Interviewer: The target is a bacterial HicB-like antitoxin domain protein: MKRIIQFHISKGDKYYTAEGVDLPVVTQGKTLDELAVNIQEAVDLHLEGENPADFDIAPNPSVLMNFELPQIHA

The starting design is an 84-residue minibinder: ELVARQLHVAEALEEDMRSQRFLLRGRASPELERLYARVKELAEAYARRAGDQALFNELEDAFEEANKLYLRERREERARRAAQ

This is the structural model for those sequences.
């Protein structure tokens, strides 16, 4: 069972977007702090009333935000 | 590449919207249903006009609005059940 749920993060002009690797969950935030809060809420709501083991997820999982920074040109 | 990444994001947003509707069990408010329709329309438009940044920015704004309302409606539903 997974103890860590992964999200891939990308940044557009206005928003960070998080796409779940382990769950079909997507959310956005204007800052990384806001995004982290939104991820936690979206996961909690997605699993509400469900058994996390049915998704191969341990109880009270942590979240890993995978954010590849743009290449540095200088 | 940026355009390929944005096409993937647009598709992922639509998939998440379908999941949100499923989780609401047909109880989305009329306003939320209108926002979902707007997001779907913009995602489809971006698929036809890939690389149009203004269109992609509209899609992100629409999803932000829809997602904020979705989260509010789910929080309210959760609170009602906890009070019962």
């Amino acid at each position: 069972m997974k103890r860590i749920i992964q999200f891939h993060i990308s940044k557009g002009d206005k928003y960070y977007t998080a796409e779940g690797v382990d769950l079909p969950v997507v959310t956005q935030g204007k800052t990384l702090d806001e995004l982290a809060v939104n991820i936690q809420e979206a996961v909690d709501l997605h699993l509400e009333g469900e058994n996390p083991a049915d998704f191969d997820i341990a109880p009270n999982p942590s979240v890993l935000m995978n954010f590849e920074l743009p290449q540095i040109h200088a | 590449e940026l355009v390929a990444r944005q096409l993937h994001v647009a598709e992922a947003l639509e998939e998440d919207m379908r999941s949100q509707r499923f989780l609401l069990r047909g109880r989305a408010s009329p306003e939320l249903e209108r926002l979902y329709a707007r997001v779907k329309e913009l995602a489809e438009a971006y698929a036809r006009r890939a690389g149009d940044q203004a269109l992609f920015n509209e899609l992100e704004d629409a999803f932000e609005e829809a997602n904020k309302l979705y989260l509010r409606e789910r929080r309210e539903e959760r609170a009602r059940r906890a009070a019962q």

Where do they meet?

Designer: Binder helices 1 and 3 cover the target's strand residues T17, E19 and V26 to Q28. Helix 3 also reaches target K14 and Y15 in a loop, and an acidic stretch around L45. All structures and outcomes here are model predictions, untested by experiment.

Interviewer: The start is our first reference. In helix 1, binder H8 hydrogen-bonds to target E19, and L13 rests on target V26. What does H8A/L13Y do to binding?

Designer: Nothing notable; predicted binding holds steady, and the reference stays. Alanine loses the E19 bond, while tyrosine keeps V26 and hydrogen-bonds to target Q28. The loss and gain may cancel.

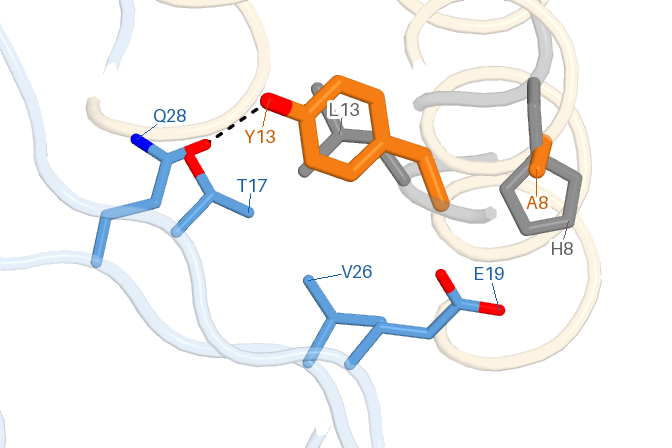
L13Y and H8A beside target T17, E19, V26 and Q28, with old side chains gray, new ones orange and target residues blue. Throughout, dashed lines are the polar contacts of just the one model drawn; some don't hold up in repeat predictions, and the text doesn't count them.

Interviewer: Binder E15 grazes target P24, and R75 forms a salt bridge with target E41. Describe the change in affinity with E15Q/R75G.

Designer: Predicted affinity falls. Q15 stays peripheral, and G75 has no lasting contact. Losing the bridge probably matters, and glycine may also loosen helix 3.

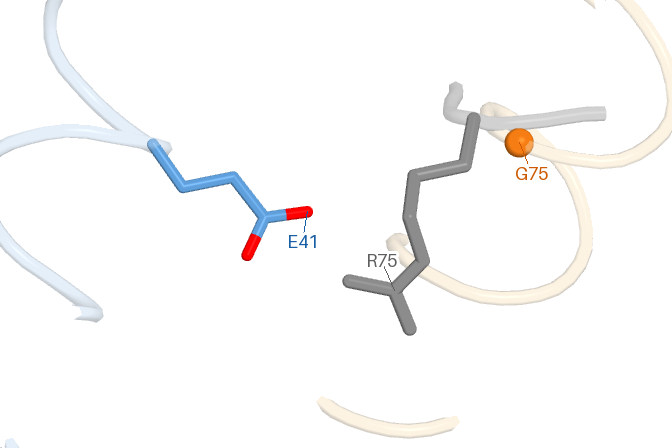
R75G beside target E41.

Interviewer: H8N/F63V changes the binder's E19 partner and the ring lying across target V26, T27 and Q28. Could it boost binding?

Designer: No, it is predicted to reduce binding greatly, with no reliable placement on the target. Both replacements are smaller and may fall short of the strands.

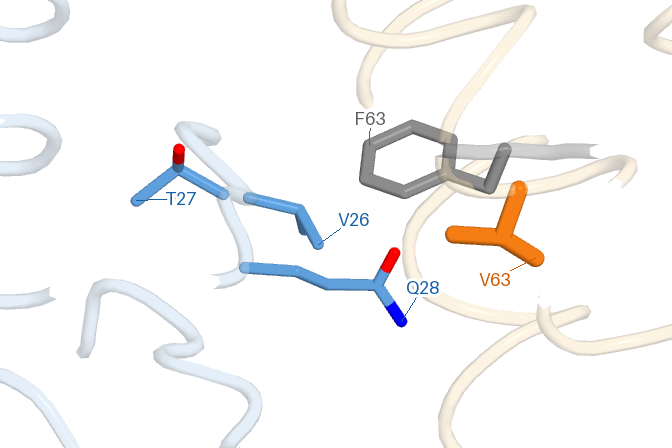
F63V with target V26, T27 and Q28.

Interviewer: Binder A12 touches target E19, L13 touches V26, and E60 meets Y15 and Q28. Does A12L/L13Q/E60Q give the target a stronger partner than the reference?

Designer: No, a weaker one in the model. All three keep their partners, and L12 adds target V26, but binder D16 loses its bond to the V26 backbone and L23 leaves target H46. Helix 1 may sit less well, though no single swap can be blamed.

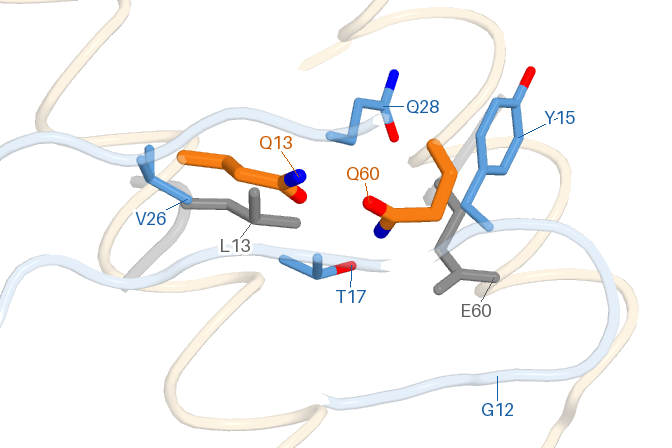
E60Q and L13Q with target G12, Y15, T17, V26 and Q28.

Interviewer: Binder D61 pairs with target K14 and hydrogen-bonds to Y15, while R81 pairs with target E48. Weaker or stronger with D61W/R81Y?

Designer: Much weaker, by prediction, and the binding mode is uncertain. Neutral aromatics cannot replace either salt bridge, which may explain it.

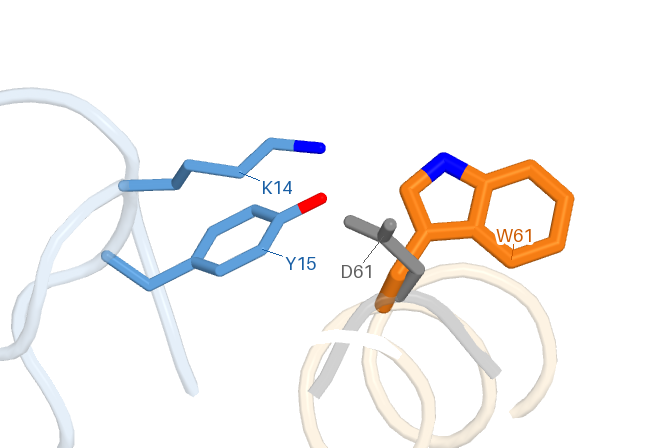
D61W, overlaid on the reference pose, with target K14 and Y15.

Interviewer: Binder D16 lies against target V25 and V26, and E60 against target Y15. What does D16G/E60Y do?

Designer: It weakens predicted binding, leaving no dependable structure of the complex. Glycine removes a packing side chain and may destabilize helix 1; the tyrosine's share is unclear.

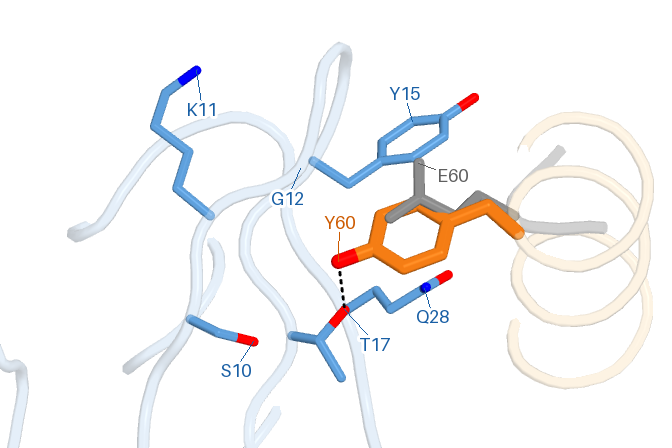
E60Y among target S10, K11, G12, Y15, T17 and Q28.

Interviewer: Binder F63 covers the target's V26 strand, and E64 touches target Y15 near the like-charged E34. How does affinity change with F63V/E64N?

Designer: Predicted affinity falls sharply, and the mutant cannot be placed with confidence. Any relief of charge repulsion is apparently outweighed. Both mutants containing F63V fare badly, suggesting that position needs a large side chain.

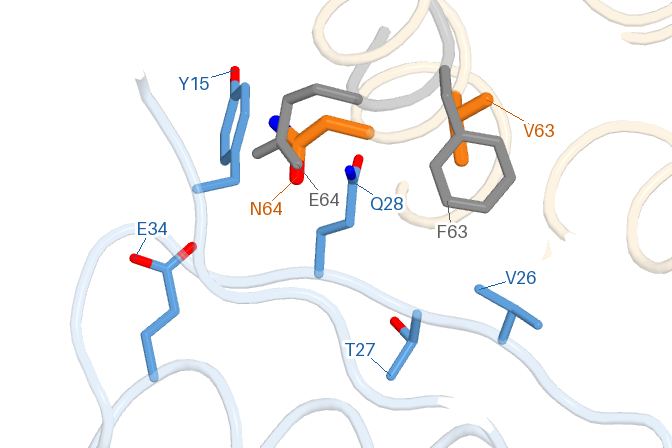
E64N and F63V with target Y15, V26, T27, Q28 and E34.

Interviewer: Binder E1 has no stable contact, while D16 hydrogen-bonds to the backbone of target V26. Could E1S/D16V boost binding?

Designer: Yes, the predicted boost is large, and this mutant becomes the reference. V16 gives up the hydrogen bond but nestles against target P24, V25 and V26. Binder R5 now reaches target H8 and S10, and V9 reaches T17, though F63 retains only V26. Since S1 remains free, the likely cause is a nonpolar side chain replacing a charge on a hydrophobic patch.

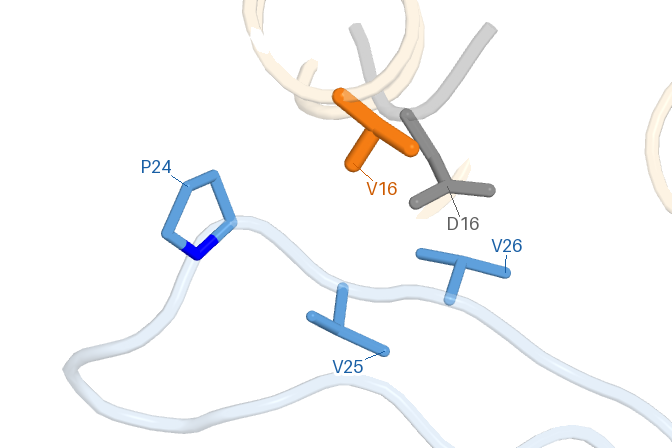
D16V against target P24, V25 and V26.

Interviewer: Binder L2 skims target S10 to G12, and D61 holds target K14 and Y15. Does L2S/D61Y make a stronger partner than this reference?

Designer: No, a far weaker one is predicted, with no trustworthy pose. L2 offers little contact, so the lost aspartate is the likelier cause.

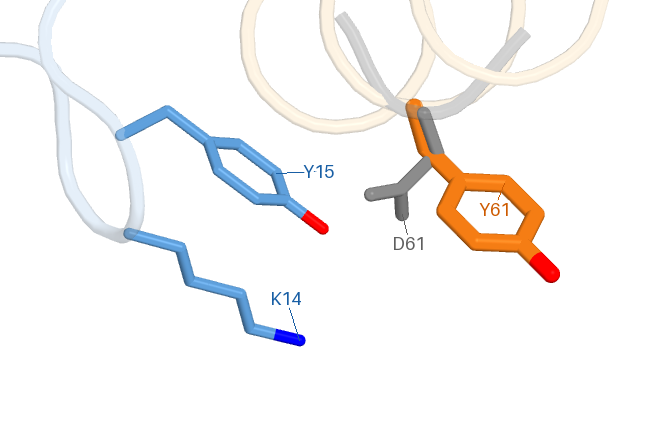
D61Y beside target K14 and Y15.

Interviewer: Late in helix 3, binder R74 bonds to the backbone of target L45 and E48, and R78 forms a salt bridge with E48. Weaker or stronger with R74I/R78L?

Designer: Far weaker in the prediction, and the placement is unresolved. Isoleucine's side chain cannot make those backbone bonds, a plausible cost, although this mutant does not separate the swaps.

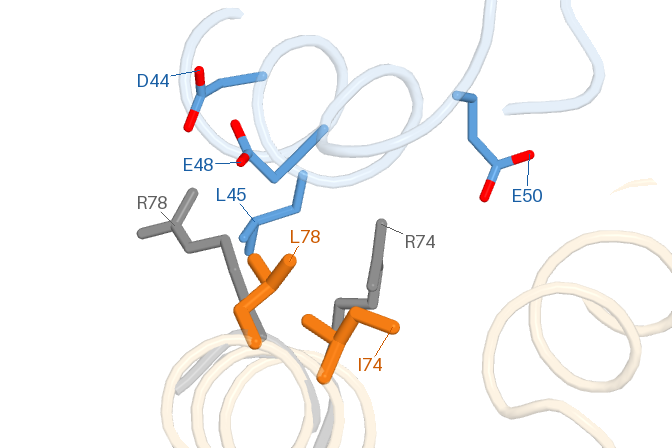
R74I and R78L, overlaid on the reference pose, with target D44, L45, E48 and E50.

Interviewer: Binder E60 contacts target Y15, T17 and Q28, and F63 leans on target V26. What does E60T/F63T do to binding?

Designer: It greatly weakens modelled binding. T60 bonds to Q28 but leaves Y15 and T17, and T63 hardly reaches V26. The binder shifts, and its H8 loses the bond to target E19. Two short threonines probably leave this surface poorly filled.

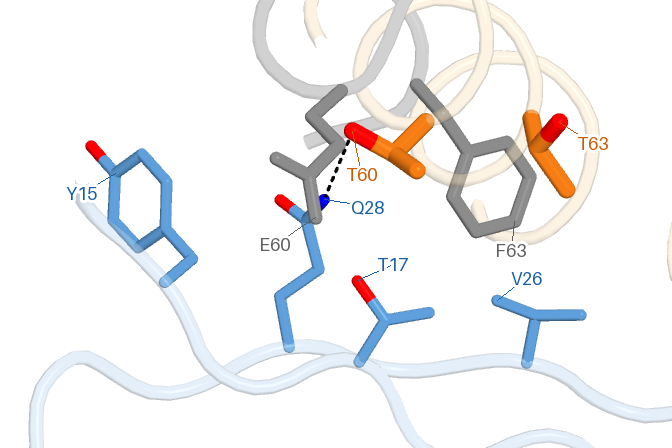
E60T and F63T with target Y15, T17, V26 and Q28.

Interviewer: Binder D61 bridges to target K14, and R75 to target E41 while touching L45. Describe the effect of D61Y/R75N.

Designer: Predicted affinity drops steeply, and no convincing complex emerges. Removing charge pairs at two separate points on helix 3 is the probable reason.

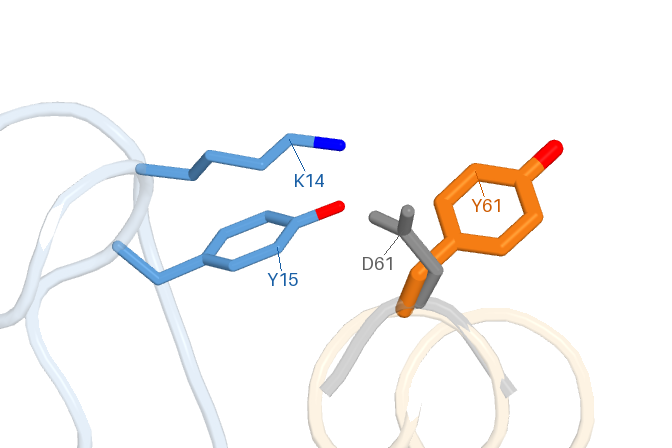
D61Y, overlaid on the reference pose, with target K14 and Y15.

Interviewer: Binder F22 brushes target E50, F63 sits on V26, and L71 on L45. Could F22R/F63W/L71N boost binding?

Designer: Yes, it is predicted to, and it becomes the reference. W63 keeps the V26 packing and adds a hydrogen bond to that residue's backbone. N71 still touches L45, and R22 has no steady partner. Tryptophan, a large ring with an NH donor, is the plausible contributor, but it is not isolated here.

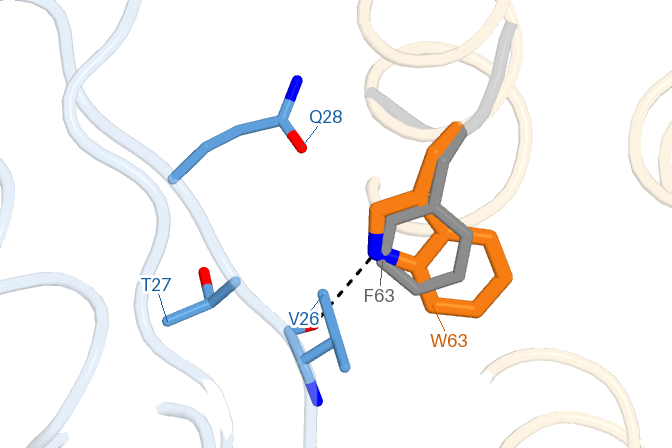
F63W with target V26, T27 and Q28.

Interviewer: Binder L2 grazes target S10 and K11, and V9 rests on target T17 and E19. Does L2Y/V9R give a stronger partner?

Designer: No, an equivalent one by prediction, so the reference stays. Y2 makes no lasting contact. R9 bonds to target S10 and T17 and pairs with E19, but binder R5 leaves target H8 and S10. One arginine may simply displace the other.

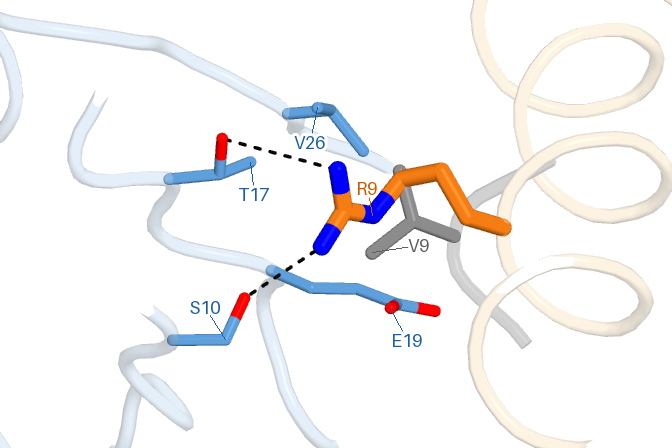
V9R with target S10, T17, E19 and V26.

Interviewer: Binder N57 lightly touches target D13 and K14, beside D61's bonds to K14 and Y15. Weaker or stronger with N57H/D61V?

Designer: Much weaker, as computed. H57 settles against K14, but V61 loses both bonds and only brushes Y15. Every mutant replacing D61 fares far worse, suggesting its charge pair and hydrogen bond matter, though each carries another swap.

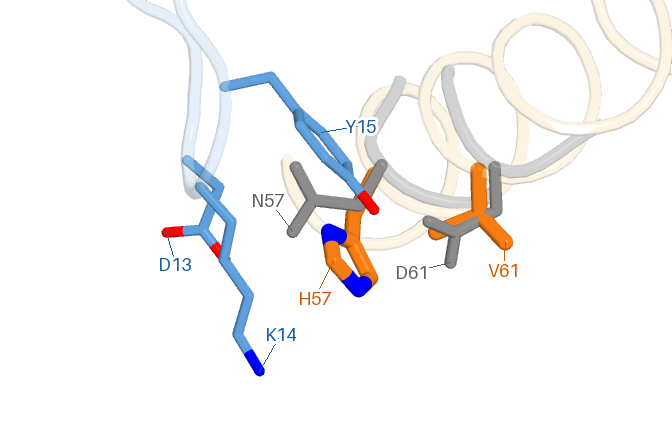
N57H and D61V with target D13, K14 and Y15.

Interviewer: Binder V16 covers target P24 to V26, while Q6 and Y70 just reach target G12 and L45, respectively. What does Q6S/V16T/Y70R do?

Designer: It weakens predicted binding severely, leaving the pose in doubt. Threonine resembles valine in shape but would bring a hydroxyl to the hydrophobic patch. The other swaps may contribute too.

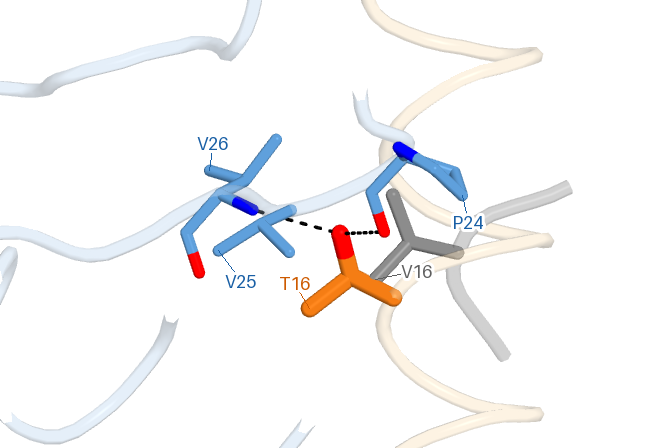
V16T against target P24, V25 and V26.

Interviewer: Binder Y70 skims target L45, and R78 lies along L45 and pairs with E48. How does affinity change with Y70F/R78Q?

Designer: Predicted affinity falls a long way, with no reliable arrangement to inspect. A hydroxyl and a charge disappear, but the contacts do not establish why the cost is so large.

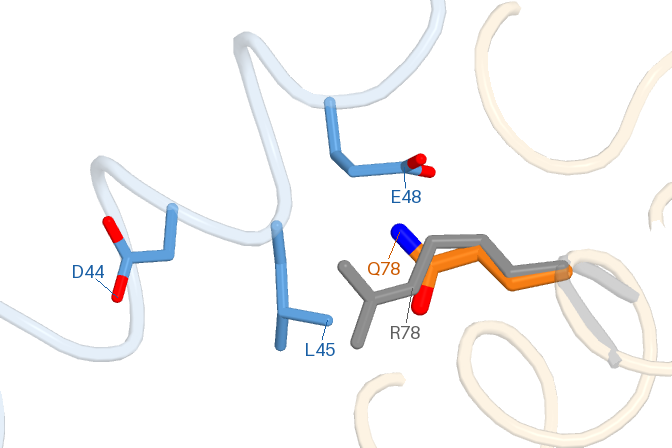
R78Q, overlaid on the reference pose, with target D44, L45 and E48.

Interviewer: Binder E60 touches target Y15 and bonds to T17 and Q28, and R78 has its E48 bridge. Could E60M/R78L boost binding?

Designer: Yes, predicted binding improves, making this the reference. M60 packs against Y15 and Q28, losing the T17 bond but keeping its own backbone bond to Q28. L78 touches E48 without a bridge, and binder V9 gains target V26. Methionine's long, nonpolar chain may suit the Y15 ring. R78's charge looks dispensable here, which points toward R74I as the trouble in R74I/R78L.

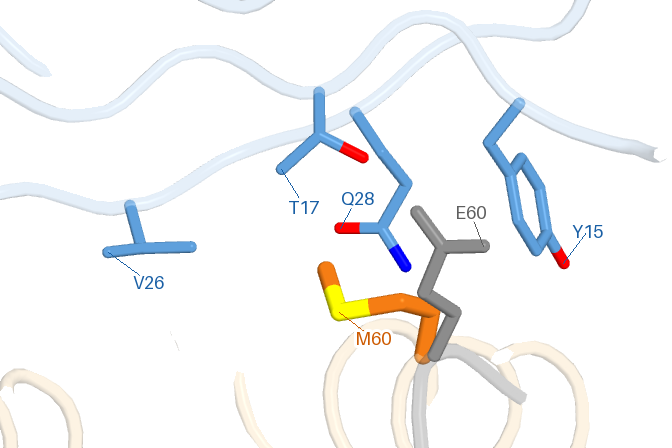
E60M with target Y15, T17, V26 and Q28.

Interviewer: Which design comes out best overall?

Designer: The one carrying E1S/D16V/F22R/E60M/F63W/L71N/R78L, predicted to bind far better than the start, with a confidently modelled interface: SLVARQLHVAEALEEVMRSQRRLLRGRASPELERLYARVKELAEAYARRAGDQALFNELMDAWEEANKLYNRERREELARRAAQ

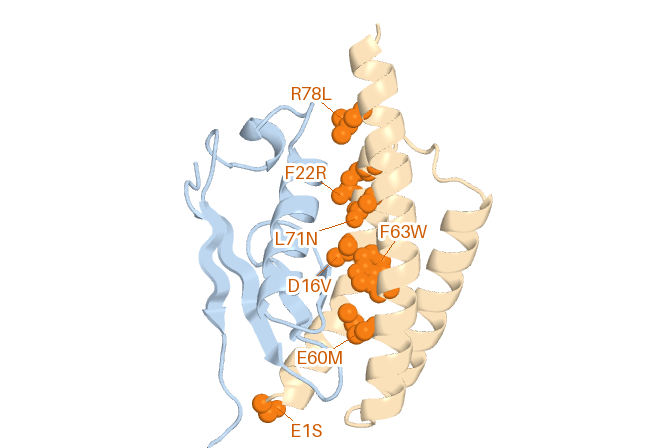
The whole final complex, with the target pale blue, the binder pale orange and side chains that differ from the start as orange spheres.

Interviewer: What does this target want from a binder?

Designer: The predictions favor a hydrophobic center flanked by polar anchors. In the center, they favor binder valine at 16 on target P24 and V25, a large aromatic at 63 on V26, preferably tryptophan with its bond to the backbone, and methionine at 60 against Y15 and Q28. Around it, they favor keeping binder D61 for target K14 and Y15, R74 for the backbone of L45 and E48, and R75 for E41. Binder positions 9 and 13 appear more tolerant, and 78 accepts leucine.

Because the swaps come in groups, these preferences are inferences. The predictions disfavor glycine or polar residues at 16, small side chains at 63, and stripping the charges from 61, 74 or 75.